The starting design is a 124-residue nanobody modelled against a PqqD family protein from a Flavobacteriaceae bacterium. It lies across two target helices and the loop between them, using both its CDRs and its framework.

Target sequence: MNKITKIKITKEEYKNISKYTAIPIGIVFLEEKKGCYLQGNKEDFEKLLDKLSNYFVEHGTDKKEEINAIGYNIERLIDKLSIIYDEN

Starting design: EVQLVESGGGLVQPGGSLRLSCAASGRTPDTYFEGWYRQAPGKGRELVAGIITRYDLTGYADSVKGRFTISRDNAKNTLYLQMNSLRPEDTAVYYCAFVERADYGNGRTTPAYWGQGTLVTVSS

All structures and outcomes described here come from computation, not from experiment. Residues are numbered sequentially along each chain, not by an antibody scheme.

In CDR1, Y32 rests on target E75 and F33 on target F56. CDR2 reaches target L49, I78, D79, S82 and Y85, while CDR3 meets target I67, Y72 and E75. Framework residues Y37, R45 and W114 gather around target E65, and others meet target N54, V57 and E58. Each step edits the binder and is compared with the current lead, the best design up to that point.

Step 1 combines Y55→H in CDR2 with T109→A in CDR3. Y55 lies against target S82 and Y85, while T109 only grazes target E65, E66, I67 and Y72. The variant is predicted to bind more tightly and becomes the current lead. H55 keeps target S82, and A109 settles against target I67 and Y72, forming a backbone-to-backbone hydrogen bond with I67, which binder Y104 no longer touches. The smaller alanine may let the main chains approach, though neither edit is tested alone.

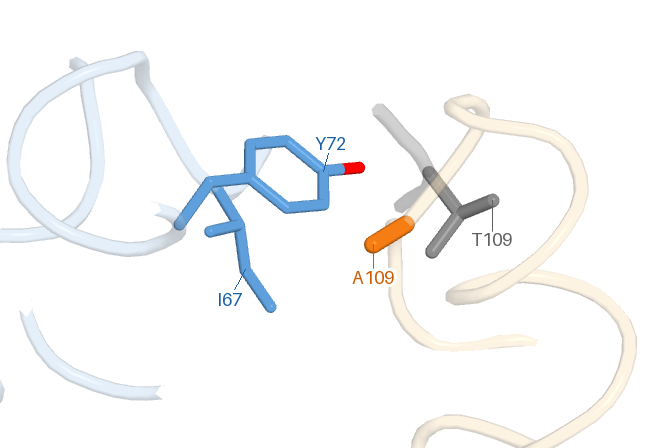
T109→A beside target I67 and Y72, with the old side chain in gray, the new one in orange and target residues in blue. In every panel, a dashed line is a polar contact in that particular model; only those that persist from model to model count as bonds in the text.

Step 2 makes F33→Y, at the CDR1 ring resting on target F56. The predicted effect is negative. Y33 retains that contact and also reaches target I67, so the contacts do not explain the decline.

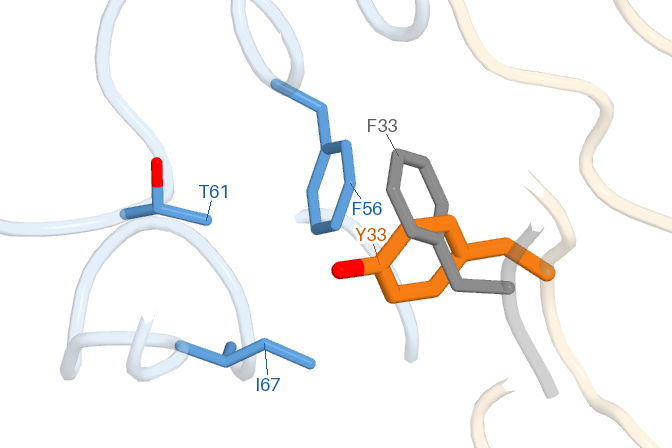
F33→Y with target F56, T61 and I67.

Step 3 introduces R108→P in CDR3, where the arginine brushes target Y72. This is a poorer predicted binder. P108 sits against target E66, but proline restricts the backbone and removes a positive charge near an acidic loop, either of which could be costly.

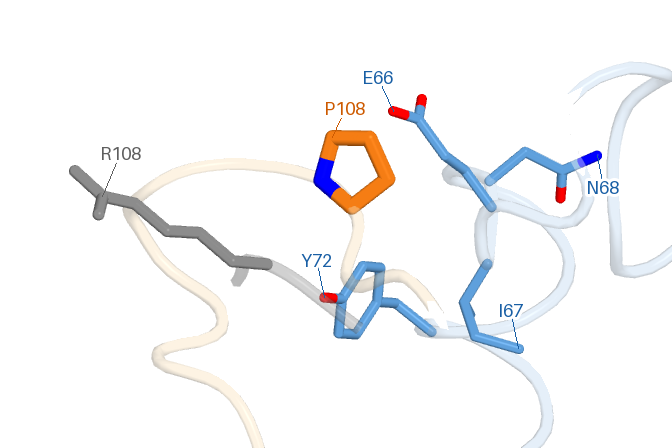
R108→P near target E66, I67 and Y72, with the old binder laid onto the new pose.

Step 4 pairs Y104→H with A109→V in CDR3. Y104 touches target Y72 and hydrogen-bonds to target E75, while A109 holds the backbone bond to target I67. The pair underperforms in silico. No reliable pose emerges, so the cause is uncertain, although a branched valine might hinder the close backbone approach.

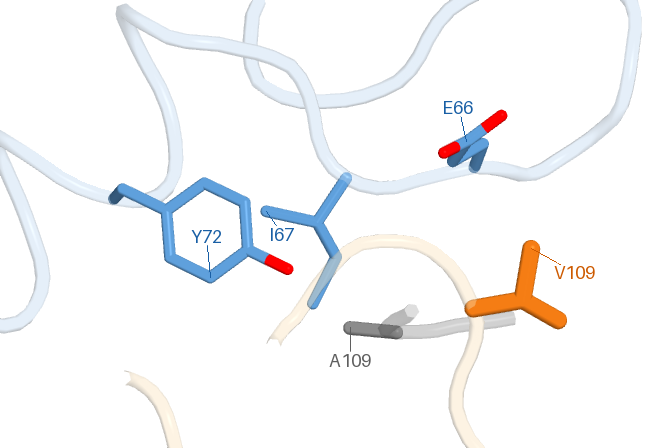
A109→V near target E66, I67 and Y72, with the variant laid onto the earlier design's pose.

Step 5 tries R54→K with A109→N. R54, in CDR2, forms a salt bridge with target D79, and A109 lies against target I67 and Y72. The result is expected to be a weaker binder. K54 preserves the bridge, whereas N109 gains a hydrogen bond to target Y72 but loses the backbone bond to I67. That loss is a plausible cause, though the lysine may contribute.

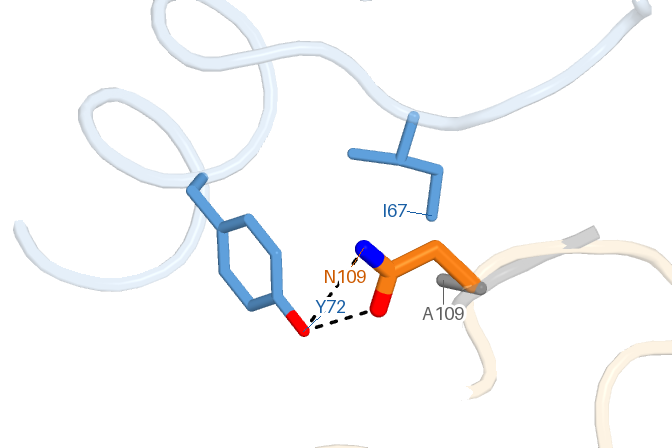
A109→N with target I67 and Y72.

Step 6 makes Y104→E, replacing the ring that contacts target Y72 and E75. The variant is predicted to bind more weakly. E104 still touches target Y72, but the hydrogen bond is gone and its negative charge sits near target E75. Repulsion and loss of the ring probably both matter.

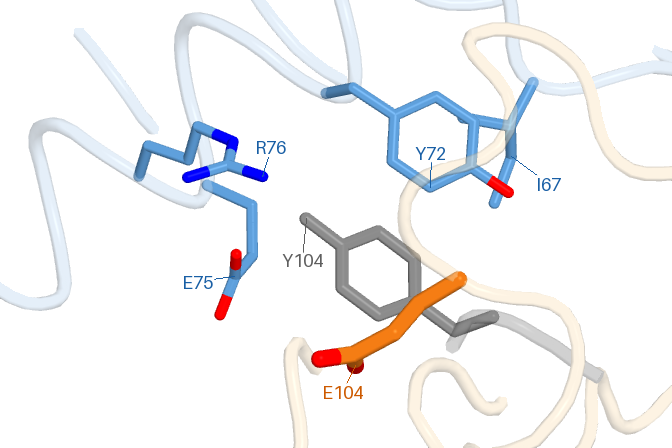
Y104→E among target I67, Y72, E75 and R76.

Step 7 combines F33→Q with G59→N. F33 leans on target F56, and G59, in CDR2, skims target S53, N54 and V57. The predicted effect is strongly negative, and the binder cannot be placed with confidence. Losing an aromatic contact, adding a side chain close to the helix, or both could be responsible.

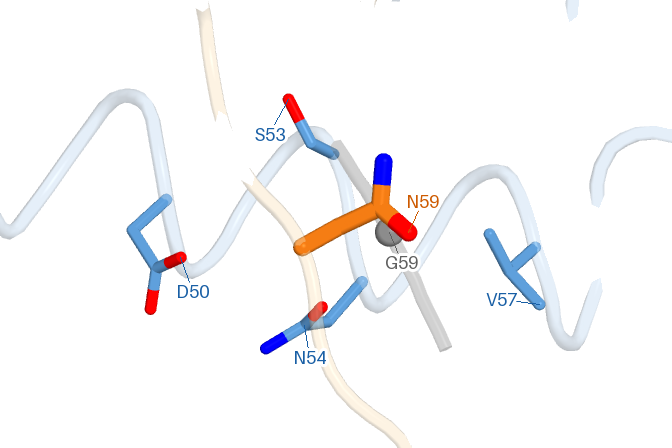
G59→N with target D50, S53, N54 and V57.

Step 8 introduces G107→S at a CDR3 glycine in light contact with target Y72. It underperforms the current lead in silico. S107 finds no lasting partner, while binder Y104 loses its packing against target E75 and binder A109 its packing against target I67. Glycine may permit a loop shape that positions these neighbours.

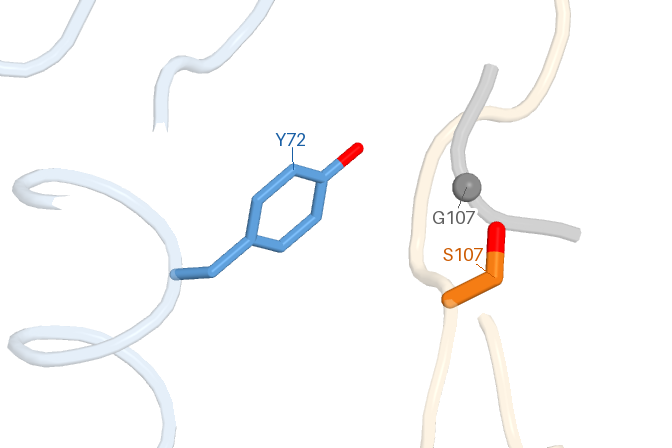
G107→S beside target Y72.

Step 9 makes R108→W, at the arginine that grazes target Y72. The variant is a poorer predicted binder, with no dependable pose to inspect. Since proline also fares worse here, loss of the positive charge is a possible common cause.

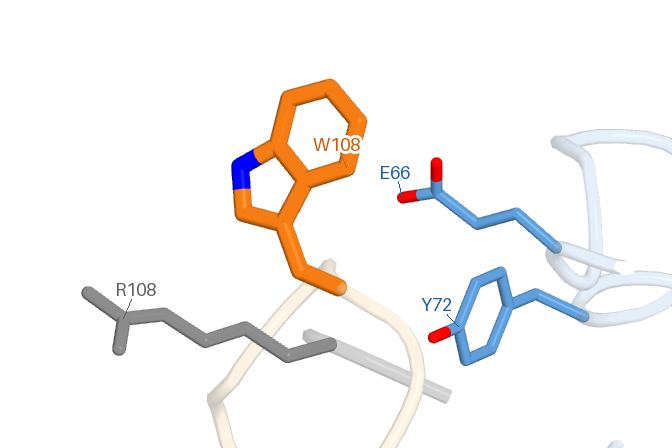
R108→W near target E66 and Y72, with the variant laid onto the earlier design's pose.

Step 10 joins L57→Y and T58→L in CDR2. L57 nestles against target L49 and I78, while T58 lightly meets target S53 and N54. The design is expected to be a much weaker binder. Its placement is uncertain; tyrosine may be too large for the leucine's site, but the two edits cannot be separated.

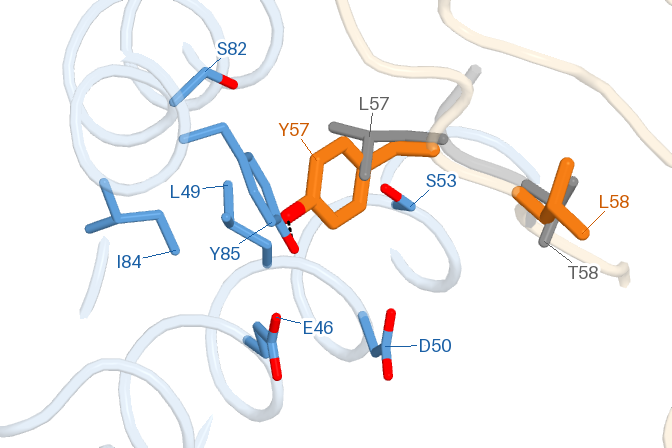
L57→Y and T58→L with target residues including L49, D50, S53 and Y85.

Step 11 makes T58→P alone, at the same threonine bordering target S53 and N54. The predicted effect is positive, and the edit is carried forward. P58 and binder G59 both make backbone hydrogen bonds to target S53, binder L57 now rests on that serine, and binder H55 hydrogen-bonds to target D79. This spread of gains suggests that CDR2 seats more closely as a whole.

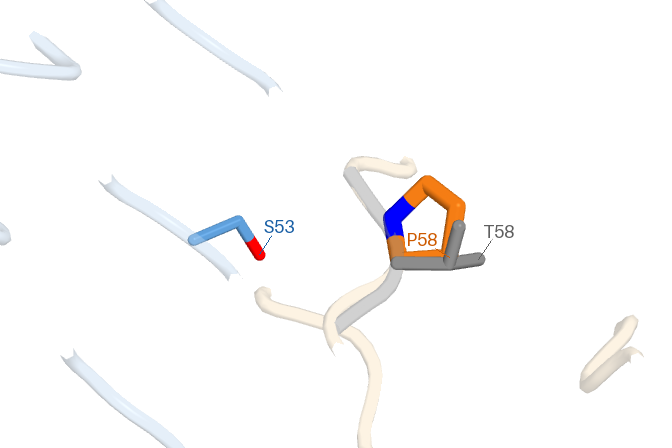
T58→P beside target S53.

Step 12 introduces I52→F in CDR2, where isoleucine touches target F56. The variant outperforms the current lead in silico and replaces it. F52 spans target S53, F56 and I78, so the larger ring probably fills space between the helices. Other contacts shift: binder H55 trades its bond to target D79 for contact with Y85, binder R45 touches target E65 without the salt bridge, and binder Y32 leaves target I67.

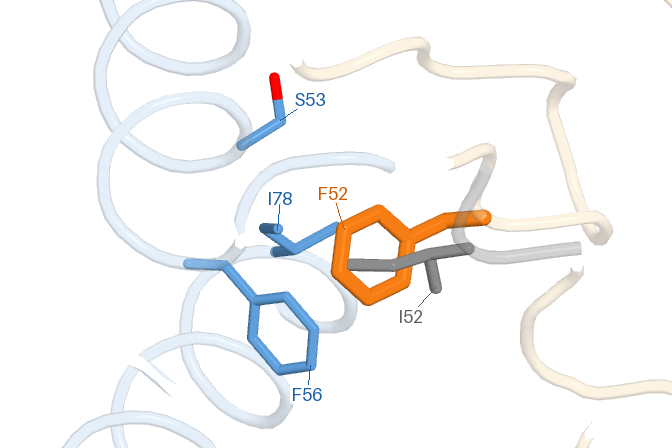
I52→F with target S53, F56 and I78.

Step 13 pairs G59→A with P111→E. G59 lies just within reach of target S53, N54 and V57, and P111, in CDR3, of target E65. The variant is predicted to bind far more weakly and yields no trustworthy pose. A methyl group could crowd the helix, or the new glutamate could repel target E65.

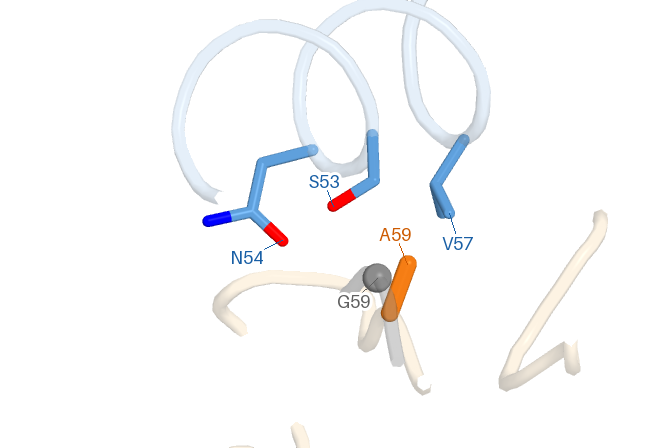
G59→A with target S53, N54 and V57.

Step 14 makes L57→F, at the leucine tucked against target L49, S53 and I78. This is a much poorer predicted binder. F57 keeps target L49 and S53 but exchanges I78 for D50 and Y85, while binder R45 regains its salt bridge. The ring seems unable to fit where leucine does, consistent with the earlier variant carrying tyrosine here.

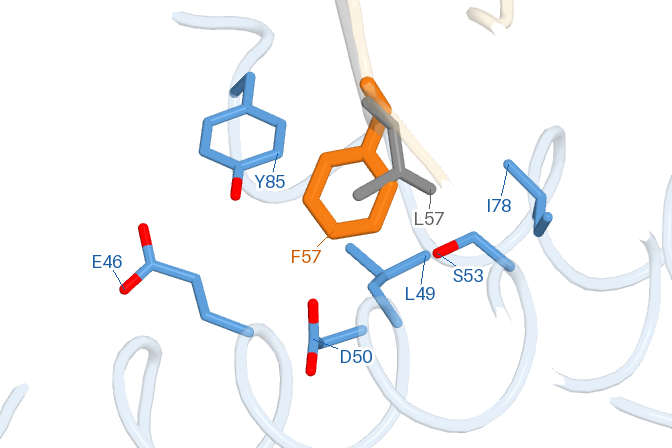
L57→F among target L49, D50, S53, I78 and Y85.

Step 15 tries Y104→F, removing the hydroxyl from a residue that touches target Y72 and hydrogen-bonds to target E75. Predicted binding is essentially unchanged, and the current lead stays. F104 keeps only the packing against target E75; elsewhere, binder R45 bridges to target E65 and binder R108 meets target E66. Set beside the glutamate result, this suggests that the ring matters more than its hydroxyl.

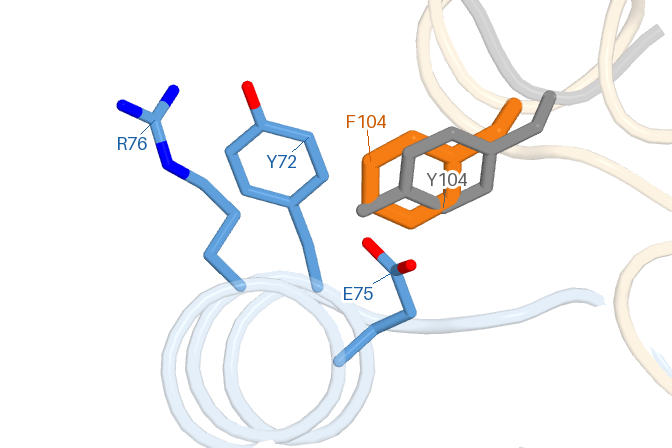
Y104→F with target Y72, E75 and R76.

Step 16 makes P58→A, where proline has a backbone hydrogen bond to target S53. The predicted effect is neutral, so proline remains. A58 makes the same bond, and binder R45 again bridges to target E65. The earlier gain may therefore owe more to replacing threonine with a compact residue than to proline's rigidity.

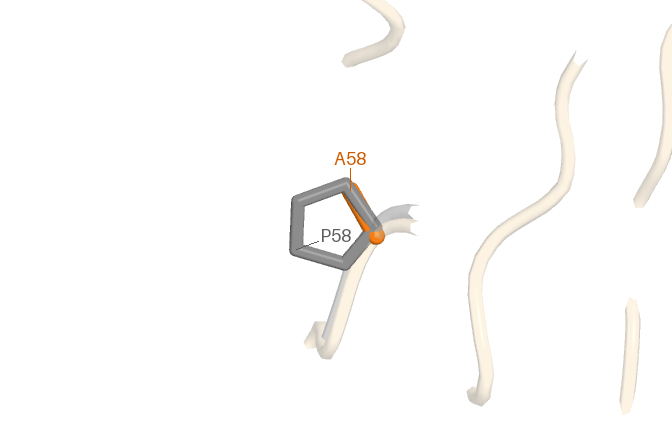
P58→A, with no target residue close enough to be drawn.

Step 17 introduces H55→W at the histidine resting on target Y85. The variant performs about equally in silico and is not kept. W55 contacts target E75, I78, D79 and S82, hydrogen-bonding to the serine, while binder Y32 gains target I67 and binder R45 loses target E65. The broader contact brings no predicted benefit, for reasons the model leaves unclear.

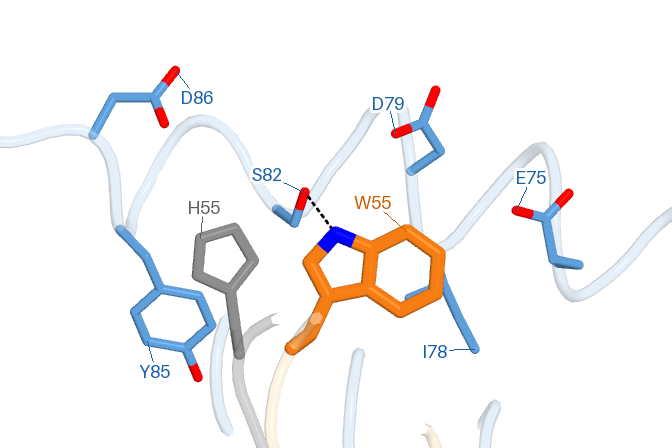
H55→W among target E75, I78, D79, S82 and Y85.

Step 18 makes P29→D at a CDR1 position with no persistent target contact. The design is expected to bind about as well, and the current lead is retained. D29 likewise finds no partner, which probably accounts for the indifference.

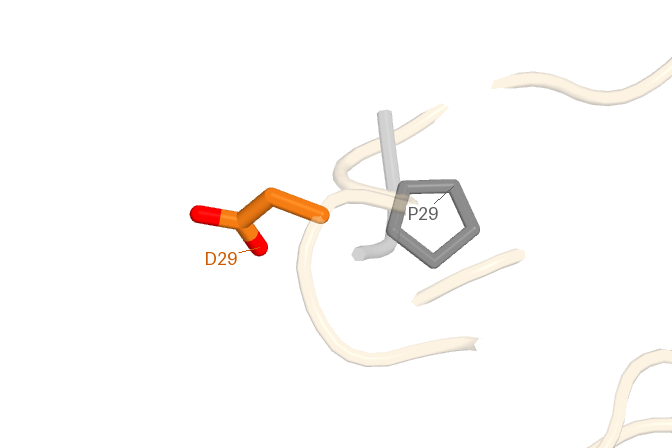
P29→D, with the old binder laid onto the new pose and no target residue near enough to be drawn.

Step 19 combines F33→Y with R54→Q. F33 lies on target F56, while R54 no longer holds a stable target contact in the current lead. The variant is a better predicted binder, and both edits are kept. Y33 stays on target F56, Q54 brushes target D79, binder G59 makes a backbone bond to target S53, and binder Y104 moves its hydrogen bond from target E75 to D79. Removing the arginine may open D79 to Y104. However, F33→Y alone is unfavorable in an earlier lead and R54→Q is never isolated, so the gain could reflect the glutamine, the pairing or the changed surroundings of Y33.

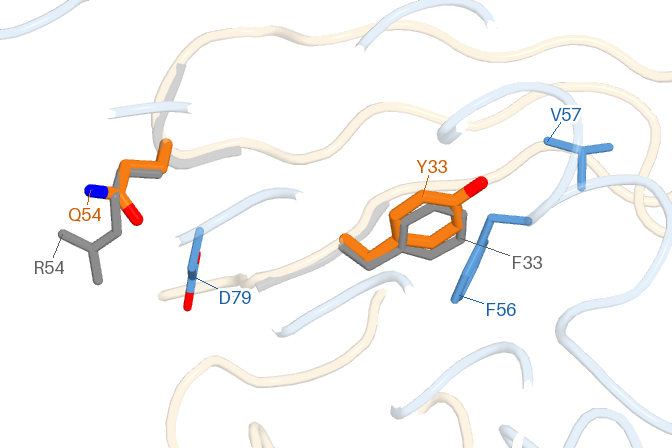
F33→Y and R54→Q with target F56, V57 and D79.

The best design overall carries F33→Y, I52→F, R54→Q, Y55→H, T58→P and T109→A. It is predicted to bind far more tightly than the starting design, and its interface is modelled with confidence.

Final design: EVQLVESGGGLVQPGGSLRLSCAASGRTPDTYYEGWYRQAPGKGRELVAGIFTQHDLPGYADSVKGRFTISRDNAKNTLYLQMNSLRPEDTAVYYCAFVERADYGNGRATPAYWGQGTLVTVSS

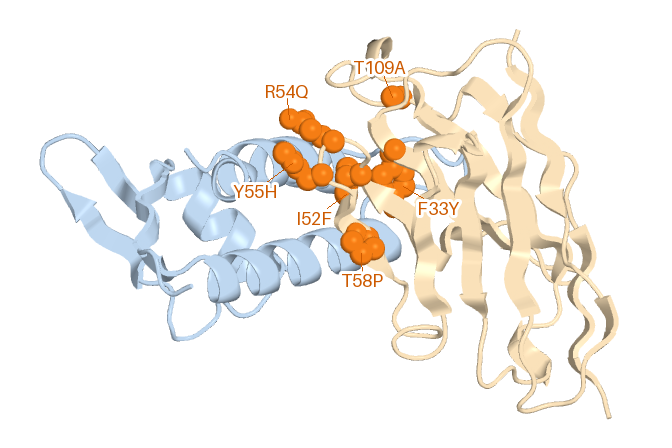
The whole final complex, with the target in pale blue, the binder in pale orange and side chains that differ from the start as orange spheres.

Against this target, the predictions favor a closely fitted hydrophobic patch on the helices: phenylalanine at binder position 52 over target F56 and I78, an aromatic ring at 33 on target F56, and leucine at 57 against target L49 and I78. A compact proline or alanine at binder position 58, followed by glycine, suits backbone hydrogen bonding to target S53. In CDR3, they favor tyrosine or phenylalanine at 104 against target E75, glycine at 107, and a small alanine at 109, whose backbone pairs with target I67. Positive charges complement the acidic target loop in the final model, with binder R108 bridging to target D62 and E66, and binder R45, flanked by Y37 and W114, bridging to target E65.

The predictions disfavor an aromatic ring at binder position 57, a negative charge at 104, and the tested replacements of G107 and R108. Side chains at 59, residues larger than alanine at 109, glutamine at 33 and glutamate at 111 also warrant caution, although that evidence comes only from paired edits.